How does a binder hold on to a surface crowded with arginines? Each offers a positive charge, hydrogen bond donors and a long side chain to lie against, so a partner must balance charge pairing with shape. This is the problem posed by the UPF0102 protein H0W16_04195 from Actinomycetota, at a site where arginines mix with glutamates and leucines across helices, strands and loops.

Target sequence: MNHGERAAARHYRLRGYRIVGANVRAGGHELDLVVRRGRRLVFVEVKERARDGFGGAAGAVDREKRRRVRRAAASWMQANPESAELEIGFEVAAITDGRLERLAFDMLEE

The binder is a nanobody (VHH), with recognition loops CDR1, CDR2 and CDR3 on a supporting framework.

Starting sequence: AVQLQASGGGFVQPGGSLRLSCAASGFTSDDYDDNWFRQAPGKEREFVSEILYRGGSKYYADSVKGRFTISRDNSKNTVYLQMNSLRAEDTATYYCAKESGFVGPAGPEDYWGQGTQVTVSS

Predicted starting complex, target first:
Amino acid sequence: MNHGERAAARHYRLRGYRIVGANVRAGGHELDLVVRRGRRLVFVEVKERARDGFGGAAGAVDREKRRRVRRAAASWMQANPESAELEIGFEVAAITDGRLERLAFDMLEE
Amino acid sequence: AVQLQASGGGFVQPGGSLRLSCAASGFTSDDYDDNWFRQAPGKEREFVSEILYRGGSKYYADSVKGRFTISRDNSKNTVYLQMNSLRAEDTATYYCAKESGFVGPAGPEDYWGQGTQVTVSS
Repeated sequence: MNHGERAAARHYRLRGYRIVGANVRAGGHELDLVVRRGRRLVFVEVKERARDGFGGAAGAVDREKRRRVRRAAASWMQANPESAELEIGFEVAAITDGRLERLAFDMLEE
Repeated sequence: AVQLQASGGGFVQPGGSLRLSCAASGFTSDDYDDNWFRQAPGKEREFVSEILYRGGSKYYADSVKGRFTISRDNSKNTVYLQMNSLRAEDTATYYCAKESGFVGPAGPEDYWGQGTQVTVSS
């Protein structure tokens, strides 16, 4: 895991999540983090950007990237059938200038 | 000095409702995720609910989903937890927190309110 991914993993652990996958290949794609808290399973795309590009970190997860992450998640879930009973979420962990912000995929502009 | 003041706890019968408030003062920005945690005697502190700064996404622990609602009123710098259909197992001290995303060596800079007691008689 790179520096940003380690920071994100720590951030989720401190919020009660368990890391169930990191840098996992599924469906021809790499999933940065897969985290779980109770019945909630979240696929996390980690992005780190320079300060002056605020739209950059969140904006770097464009529509095509989000589509690929969702497809990779579906493949991962087929390989992990217990996940069928979980609530599935998708988030960006955007790190800008030493600060991590969580944003749900549904809140990203297209 | 920054301060979080949790209030609204009390004694209530099963099936009843309470609304907790967490009033913030002294904060110069609003870029925190807001959280509620609780701790019953002899148990570890557990997550109850959160509302994210970016986008306002809301999440709940399995045990409270469908019964509790988190909300935020930025004009009053106050976060709320509406608790309906209360049960004996909801008895705990409830804490509000503002969690920064700072990823420095000491970990995130988090601010915690004083707890407010919720007691649900069986």

Numbering runs sequentially along each chain and follows no antibody scheme. Structures and outcomes alike are computed, not measured, with each effect judged by comparing predicted interfaces. Every variant makes one replacement in the template, meaning the best design so far, and only an improvement is carried forward.

## Variant 1: position 54

What happens when CDR2 of the starting design receives R to W at position 54?

Result: Predicted affinity decreases sharply. In the template, binder R54 lies against target E101 and L103 and forms a salt bridge with that glutamate. Tryptophan offers a broad surface but no charge, so losing the ion pair is a plausible cause. The variant cannot be placed reliably on the target, which leaves its contacts unknown.

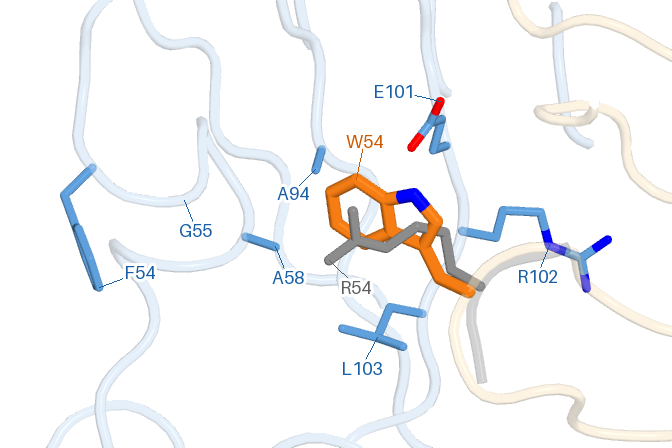
R to W at position 54, with the old side chain in gray, the new one in orange and target residues, including E101 and L103, in blue. Here and below, any dashes link polar atoms that lie close in one sampled model; a bond that most other predictions lack is treated as absent in the text.

## Variant 2: position 50

How does the binder respond to E to W at position 50, also in CDR2?

Result: This replacement is predicted to be very harmful. Binder E50 forms salt bridges with target R37 and R102. Tryptophan removes the negative charge and adds considerable bulk. Either could matter, and the modelled complex is too uncertain to separate them.

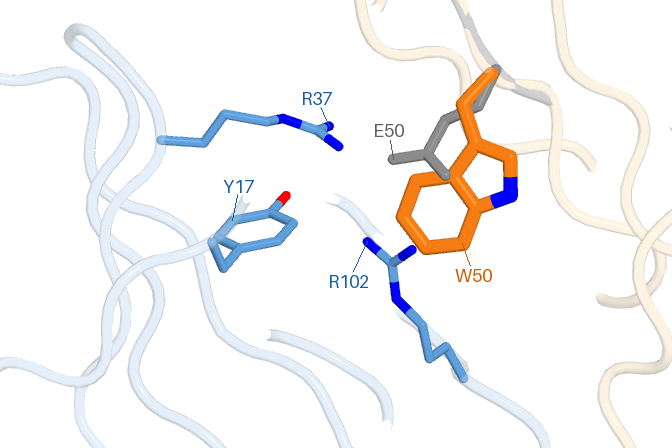
E to W at position 50, overlaid on the template's pose, with target Y17, R37 and R102.

## Variant 3: position 101

What does one added methyl group do in CDR3, with G to A at position 101?

Result: Predicted affinity is far lower. Binder G101 makes a main-chain hydrogen bond with the main chain of target L100. Such pairing brings the chains close, and glycine may supply the clearance or backbone angles it needs. This remains an inference, since no dependable arrangement emerges with alanine.

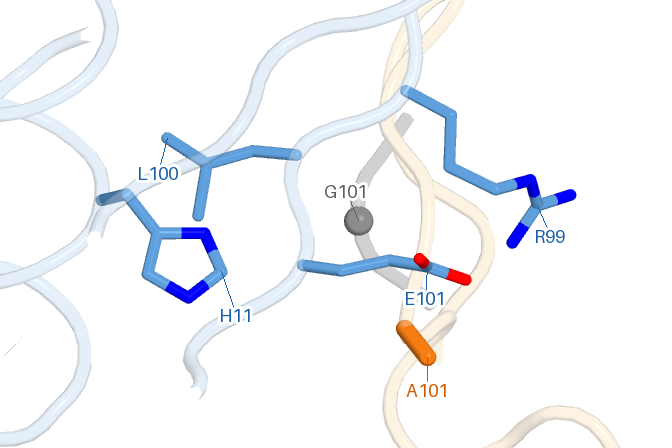
G to A at position 101, overlaid on the template's pose, with target H11, R99, L100 and E101.

## Variant 4: position 103

What follows from V to S at position 103, which puts a hydroxyl group in CDR3?

Result: A large decrease in predicted affinity follows. Binder V103 nestles against target A7 and G98, and its backbone hydrogen bonds to that of G98. Serine has the same backbone groups but less nonpolar surface, so valine's packing may be what steadies this segment. Where the variant sits is unclear.

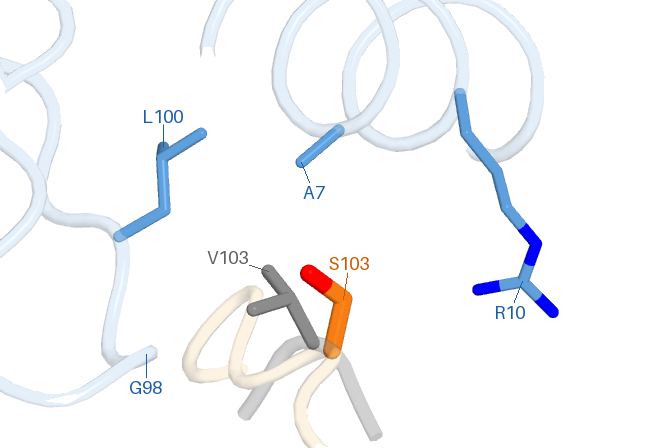
V to S at position 103, with target A7, R10, G98 and L100.

## Variant 5: position 105

How does CDR3 take P to N at position 105?

Result: The replacement is predicted to be harmless but brings no gain, so the template stays. Binder P105 only grazes target R10, and asparagine finds no lasting partner. Elsewhere, the backbone hydrogen bond of binder S100 moves from target R15 to target R99, and binder D110 loses its salt bridge with target R15, apparently at little net cost.

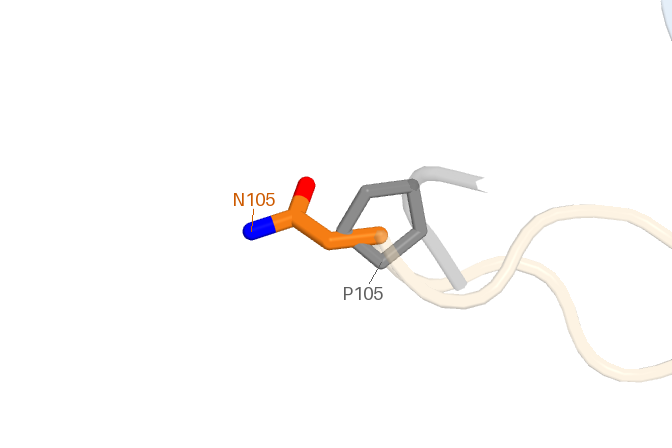
P to N at position 105, with no target residue near enough to be drawn.

## Variant 6: position 57

What is the effect of a larger, nonpolar side chain in CDR2, through S to I at position 57?

Result: Predicted affinity decreases. Binder S57 makes only glancing contact with target A104 and M107. Those nonpolar neighbors might seem to suit isoleucine, yet the variant has no trustworthy placement. Crowding is possible, but the contacts do not explain the loss.

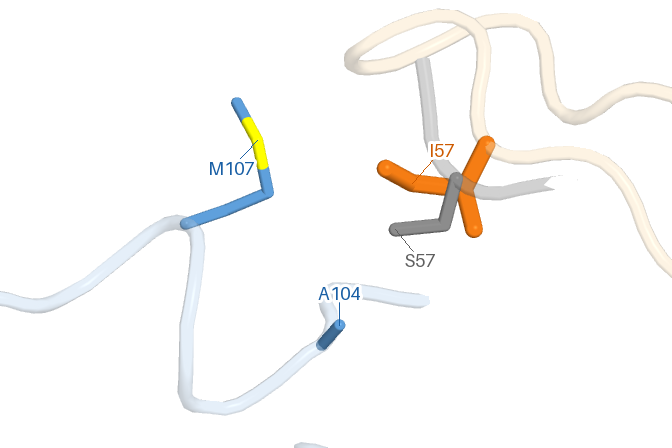
S to I at position 57, with target A104 and M107.

## Variant 7: position 105

Does P to A at position 105 behave like the asparagine replacement?

Result: Yes, predicted affinity is about the same, and proline is retained. Alanine gives up the faint contact with target R10. Binder D31 gains a backbone hydrogen bond to target R99, and binder D33 a salt bridge with target R15. Meanwhile, binder S100 and D110 lose their bonds to R15, and binder P108 stops resting on target L14. These shifts may roughly cancel.

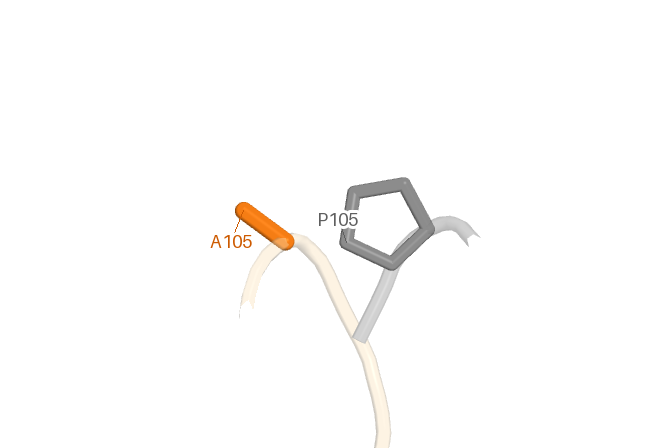
P to A at position 105, with the template overlaid on the new pose and no target residue near enough to be drawn.

## Variant 8: position 52

What comes of adding negative charge to CDR2 with L to D at position 52?

Result: It is predicted to be strongly harmful. Binder L52 leans on target R102. Aspartate could in principle pair with an arginine, but the prediction settles on no clear complex. This spot probably calls for leucine's nonpolar surface, especially as binder E50 already gives R102 a countercharge.

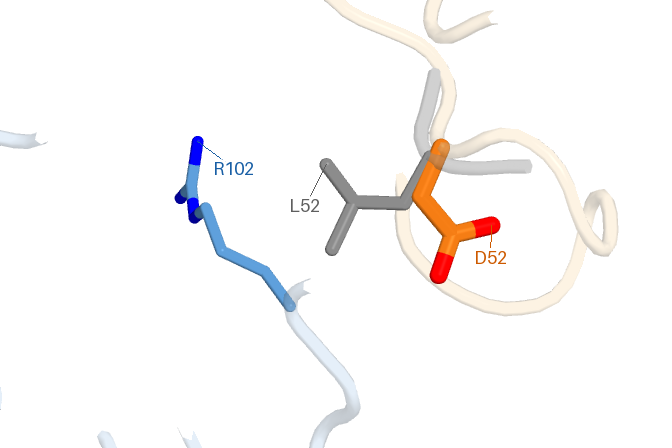
L to D at position 52, overlaid on the template's pose, with target R102.

## Variant 9: position 104

And what of negative charge in CDR3, with G to E at position 104?

Result: Predicted affinity is essentially unchanged, and the replacement is not kept. Where glycine merely brushes target R10, glutamate lies along it and forms a salt bridge. Target R99 also gains a backbone hydrogen bond from binder D31 and packing from binder F102. The added contacts do not explain the flat outcome, though the cost of stripping water from charges may offset them.

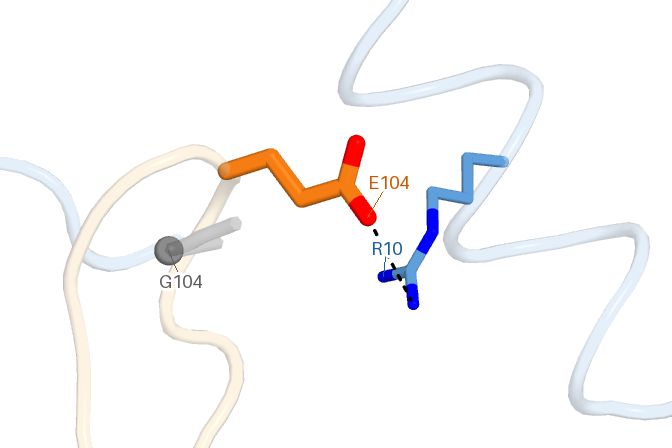
G to E at position 104, with target R10.

## Variant 10: position 103

How does a longer polar side chain fare, with V to Q at position 103?

Result: Predicted affinity is much lower, and the binder's placement becomes uncertain. Glutamine replaces the compact valine that fits against target A7 and G98. Since both a small and a long polar residue do badly, the position seems to favor valine's nonpolar character, its branched shape or both.

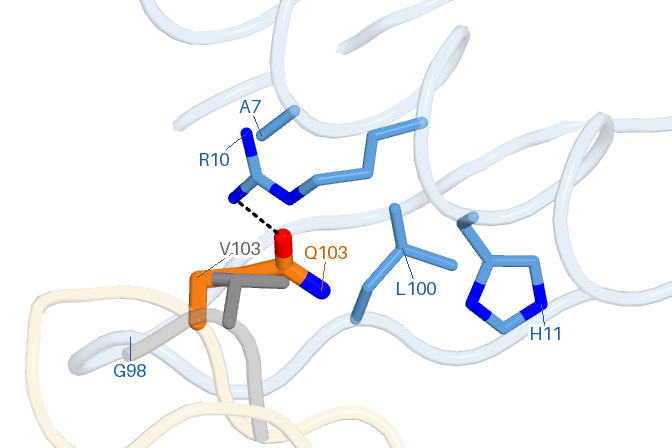
V to Q at position 103, with target A7, R10, H11, G98 and L100.

## Variant 11: position 50

What happens when an acid becomes its amide, with E to Q at position 50?

Result: Predicted affinity decreases steeply. Glutamine is nearly the size of glutamate and can still hydrogen bond, but it cannot form salt bridges with target R37 and R102. Although no reliable structure is available, this comparison points to charge more cleanly than tryptophan does.

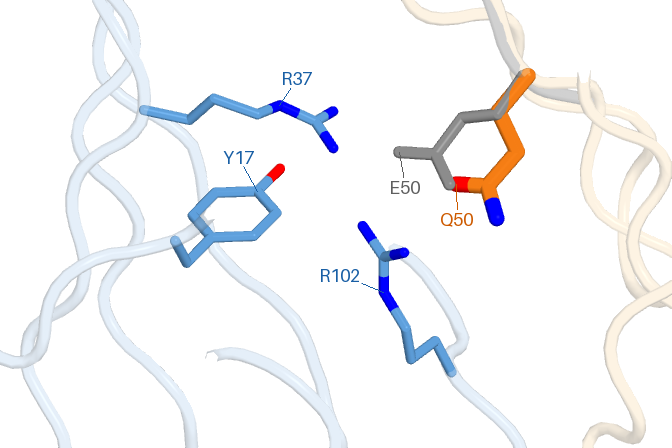
E to Q at position 50, overlaid on the template's pose, with target Y17, R37 and R102.

## Variant 12: position 59

What does Y to S at position 59 do in CDR2?

Result: The replacement is predicted to be harmful. Binder Y59 rests against target R40 and hydrogen bonds to target R40 and E91. Serine keeps a hydroxyl group but lacks the ring, so it probably loses both reach and packing. Its own contacts cannot be assigned with confidence.

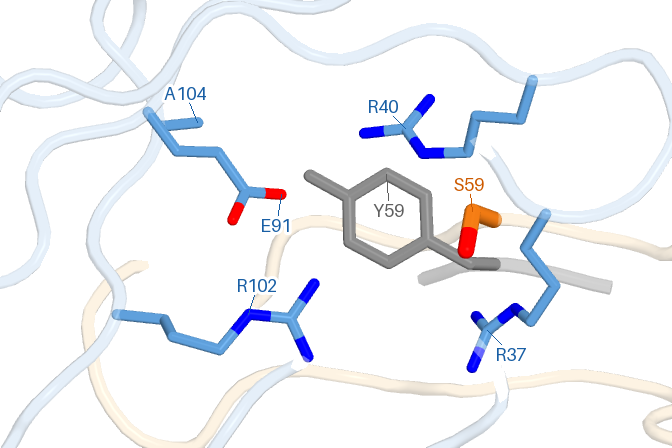
Y to S at position 59, with target residues including R40 and E91.

## Variant 13: position 59

How does a different kind of ring compare, with Y to P at position 59?

Result: Predicted affinity is far lower than the template's, with no well-defined complex. Like serine, proline is unlikely to reproduce tyrosine's contacts with target R40 and E91. It also restricts the backbone and removes an amide hydrogen, which may account for the larger loss.

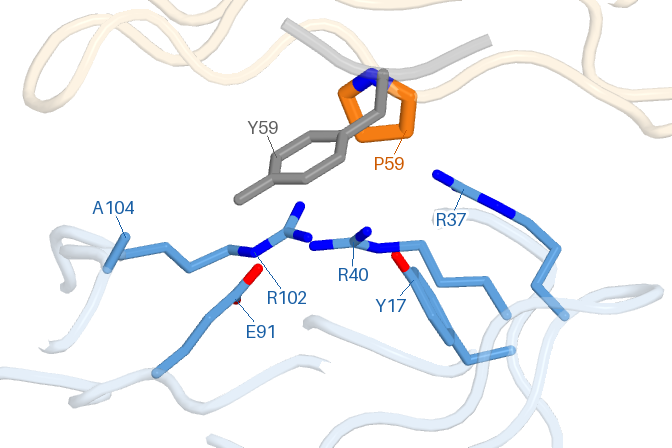
Y to P at position 59, with target residues including R37, R40 and E91.

## Variant 14: position 53

What is the effect of removing a hydroxyl group from CDR2, with Y to F at position 53?

Result: This is predicted to be harmless, though no better, so tyrosine stays. Both rings only skim target E101, suggesting that the hydroxyl contributes little to the interface.

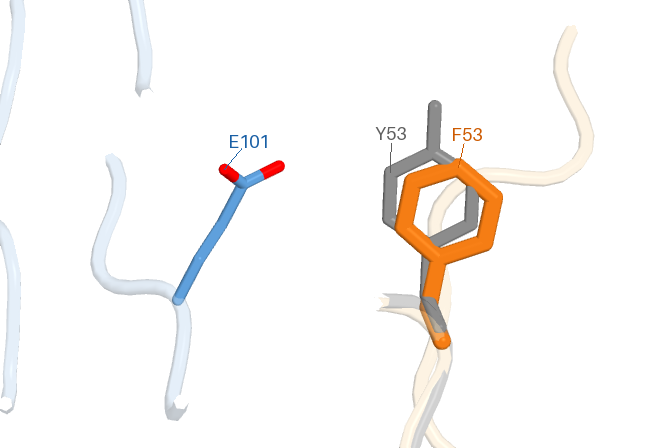
Y to F at position 53, with target E101.

## Variant 15: position 108

How does CDR3 respond to P to Q at position 108?

Result: Predicted affinity holds about level, and the template is unchanged. Binder P108 sits against target L14, whereas glutamine lightly touches target R10, H11 and L14. Binder D31 gains packing against target R99, and binder D110 loses its salt bridge with target R15. Proline's particular fit seems dispensable.

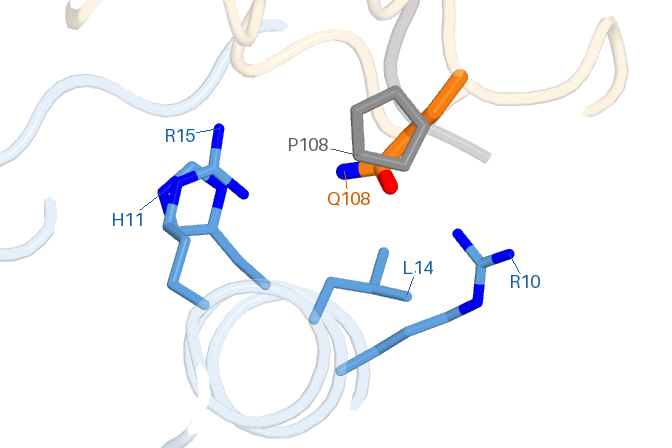
P to Q at position 108, with target R10, H11, L14 and R15.

## Variant 16: position 50

What follows from E to P at position 50?

Result: The change is predicted to be severely harmful. Proline cannot pair with target R37 and R102 as glutamate does, and the variant finds no convincing placement. Backbone strain may contribute, but the feature shared by tryptophan, glutamine and proline here is the missing negative charge.

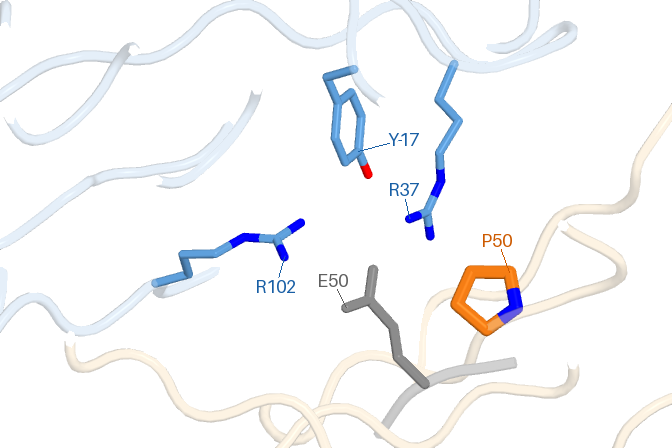
E to P at position 50, with target Y17, R37 and R102.

## Variant 17: position 99

What does shortening an acid in CDR3 do, with E to D at position 99?

Result: Predicted affinity increases greatly, and this variant becomes the template. Aspartate preserves glutamate's packing and salt bridge with target R15 and adds a hydrogen bond to target H11. The backbones of binder D31 and S100 now hydrogen bond to target R99, and binder V103 gains contact with target L100. Hydrogen bonds from binder Y59 to target E91 and from binder S100 to target R15 disappear. The shorter side chain plausibly lets the loop seat more snugly while keeping its charge partner.

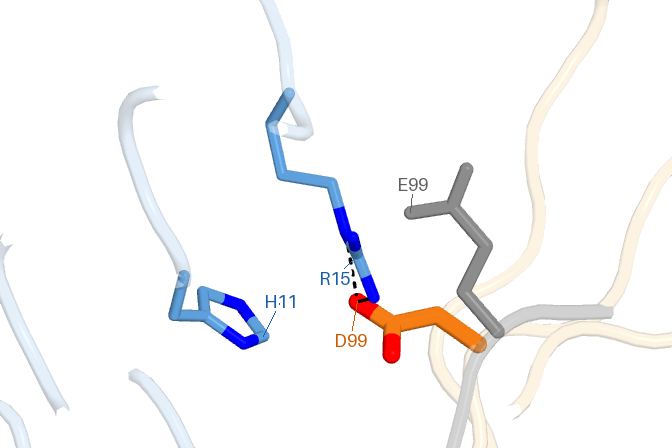
E to D at position 99, with target H11 and R15.

## Variant 18: position 110

With binder D99 in place, what comes of D to F at position 110 in CDR3?

Result: The replacement is predicted to be helpful and is kept. Binder D110 forms a salt bridge with target R15, whereas phenylalanine lies against that arginine, a pairing that often suits aromatic rings. Binder E109 gains a salt bridge with target R10 and packing against target L14, while binder R54 loses its packing, but not its salt bridge, with target E101. Because binder D99 already pairs with R15, a ring may be worth more here than a second acid.

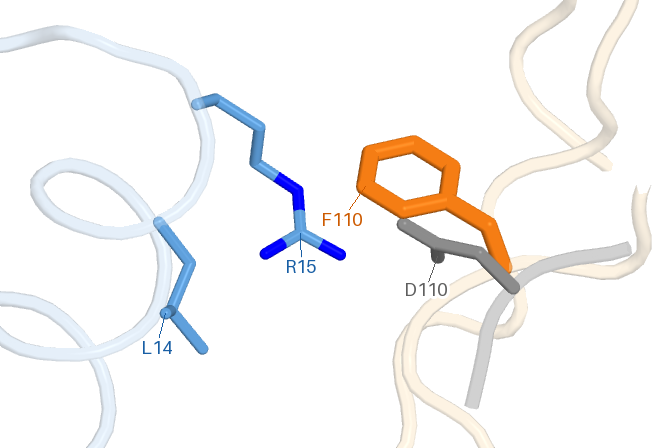
D to F at position 110, with target L14 and R15.

## What the predictions favor

The best design combines E to D at position 99 with D to F at position 110. Its predicted affinity is far higher than the starting design's, and its interface is modelled with confidence.

Final sequence: AVQLQASGGGFVQPGGSLRLSCAASGFTSDDYDDNWFRQAPGKEREFVSEILYRGGSKYYADSVKGRFTISRDNSKNTVYLQMNSLRAEDTATYYCAKDSGFVGPAGPEFYWGQGTQVTVSS

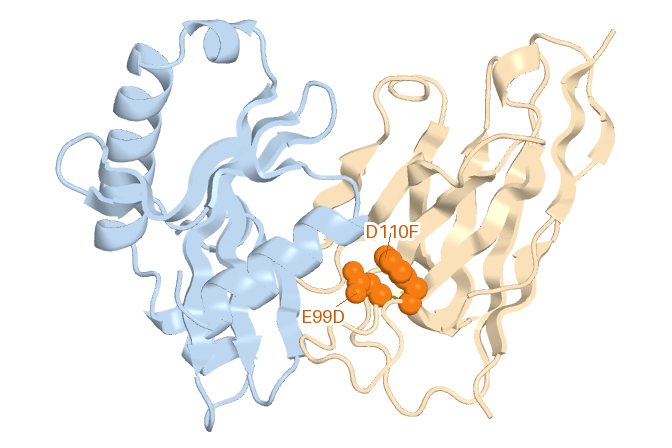
The whole final complex, with the target pale blue, the binder pale orange and the changed binder side chains, D99 and F110, as orange spheres.

Along the target's strands, the predictions favor a specific mix of charge and packing from CDR2. They prefer an acid at binder position 50 for target R37 and R102, nonpolar leucine at 52 against target R102, positive arginine at 54 for target E101, and tyrosine at 59 against target R40. Binder D31, F47, D62 and K65 contact target R99, R37, R39 and E87 respectively, though no variant tests their importance.

In CDR3, the predictions favor glycine at 101 and compact, nonpolar valine at 103, where the binder's backbone pairs with that of target L100 and G98. Target R15 is best served by a short acid at binder position 99 and an aromatic ring at 110, the ring having been tried only alongside that acid.

The changes to avoid, by these predictions, are removing the charge at binder position 50 or 54, putting an acid at 52, enlarging 57 to isoleucine, losing the aromatic ring at 59, adding a side chain at 101 and making 103 polar. Binder positions 53, 104, 105 and 108 tolerate the replacements tried without benefit. Even on this arginine-rich surface, extra negative charge does not reliably raise predicted affinity: the favored binder has well-placed acids with nonpolar or aromatic surfaces beside them.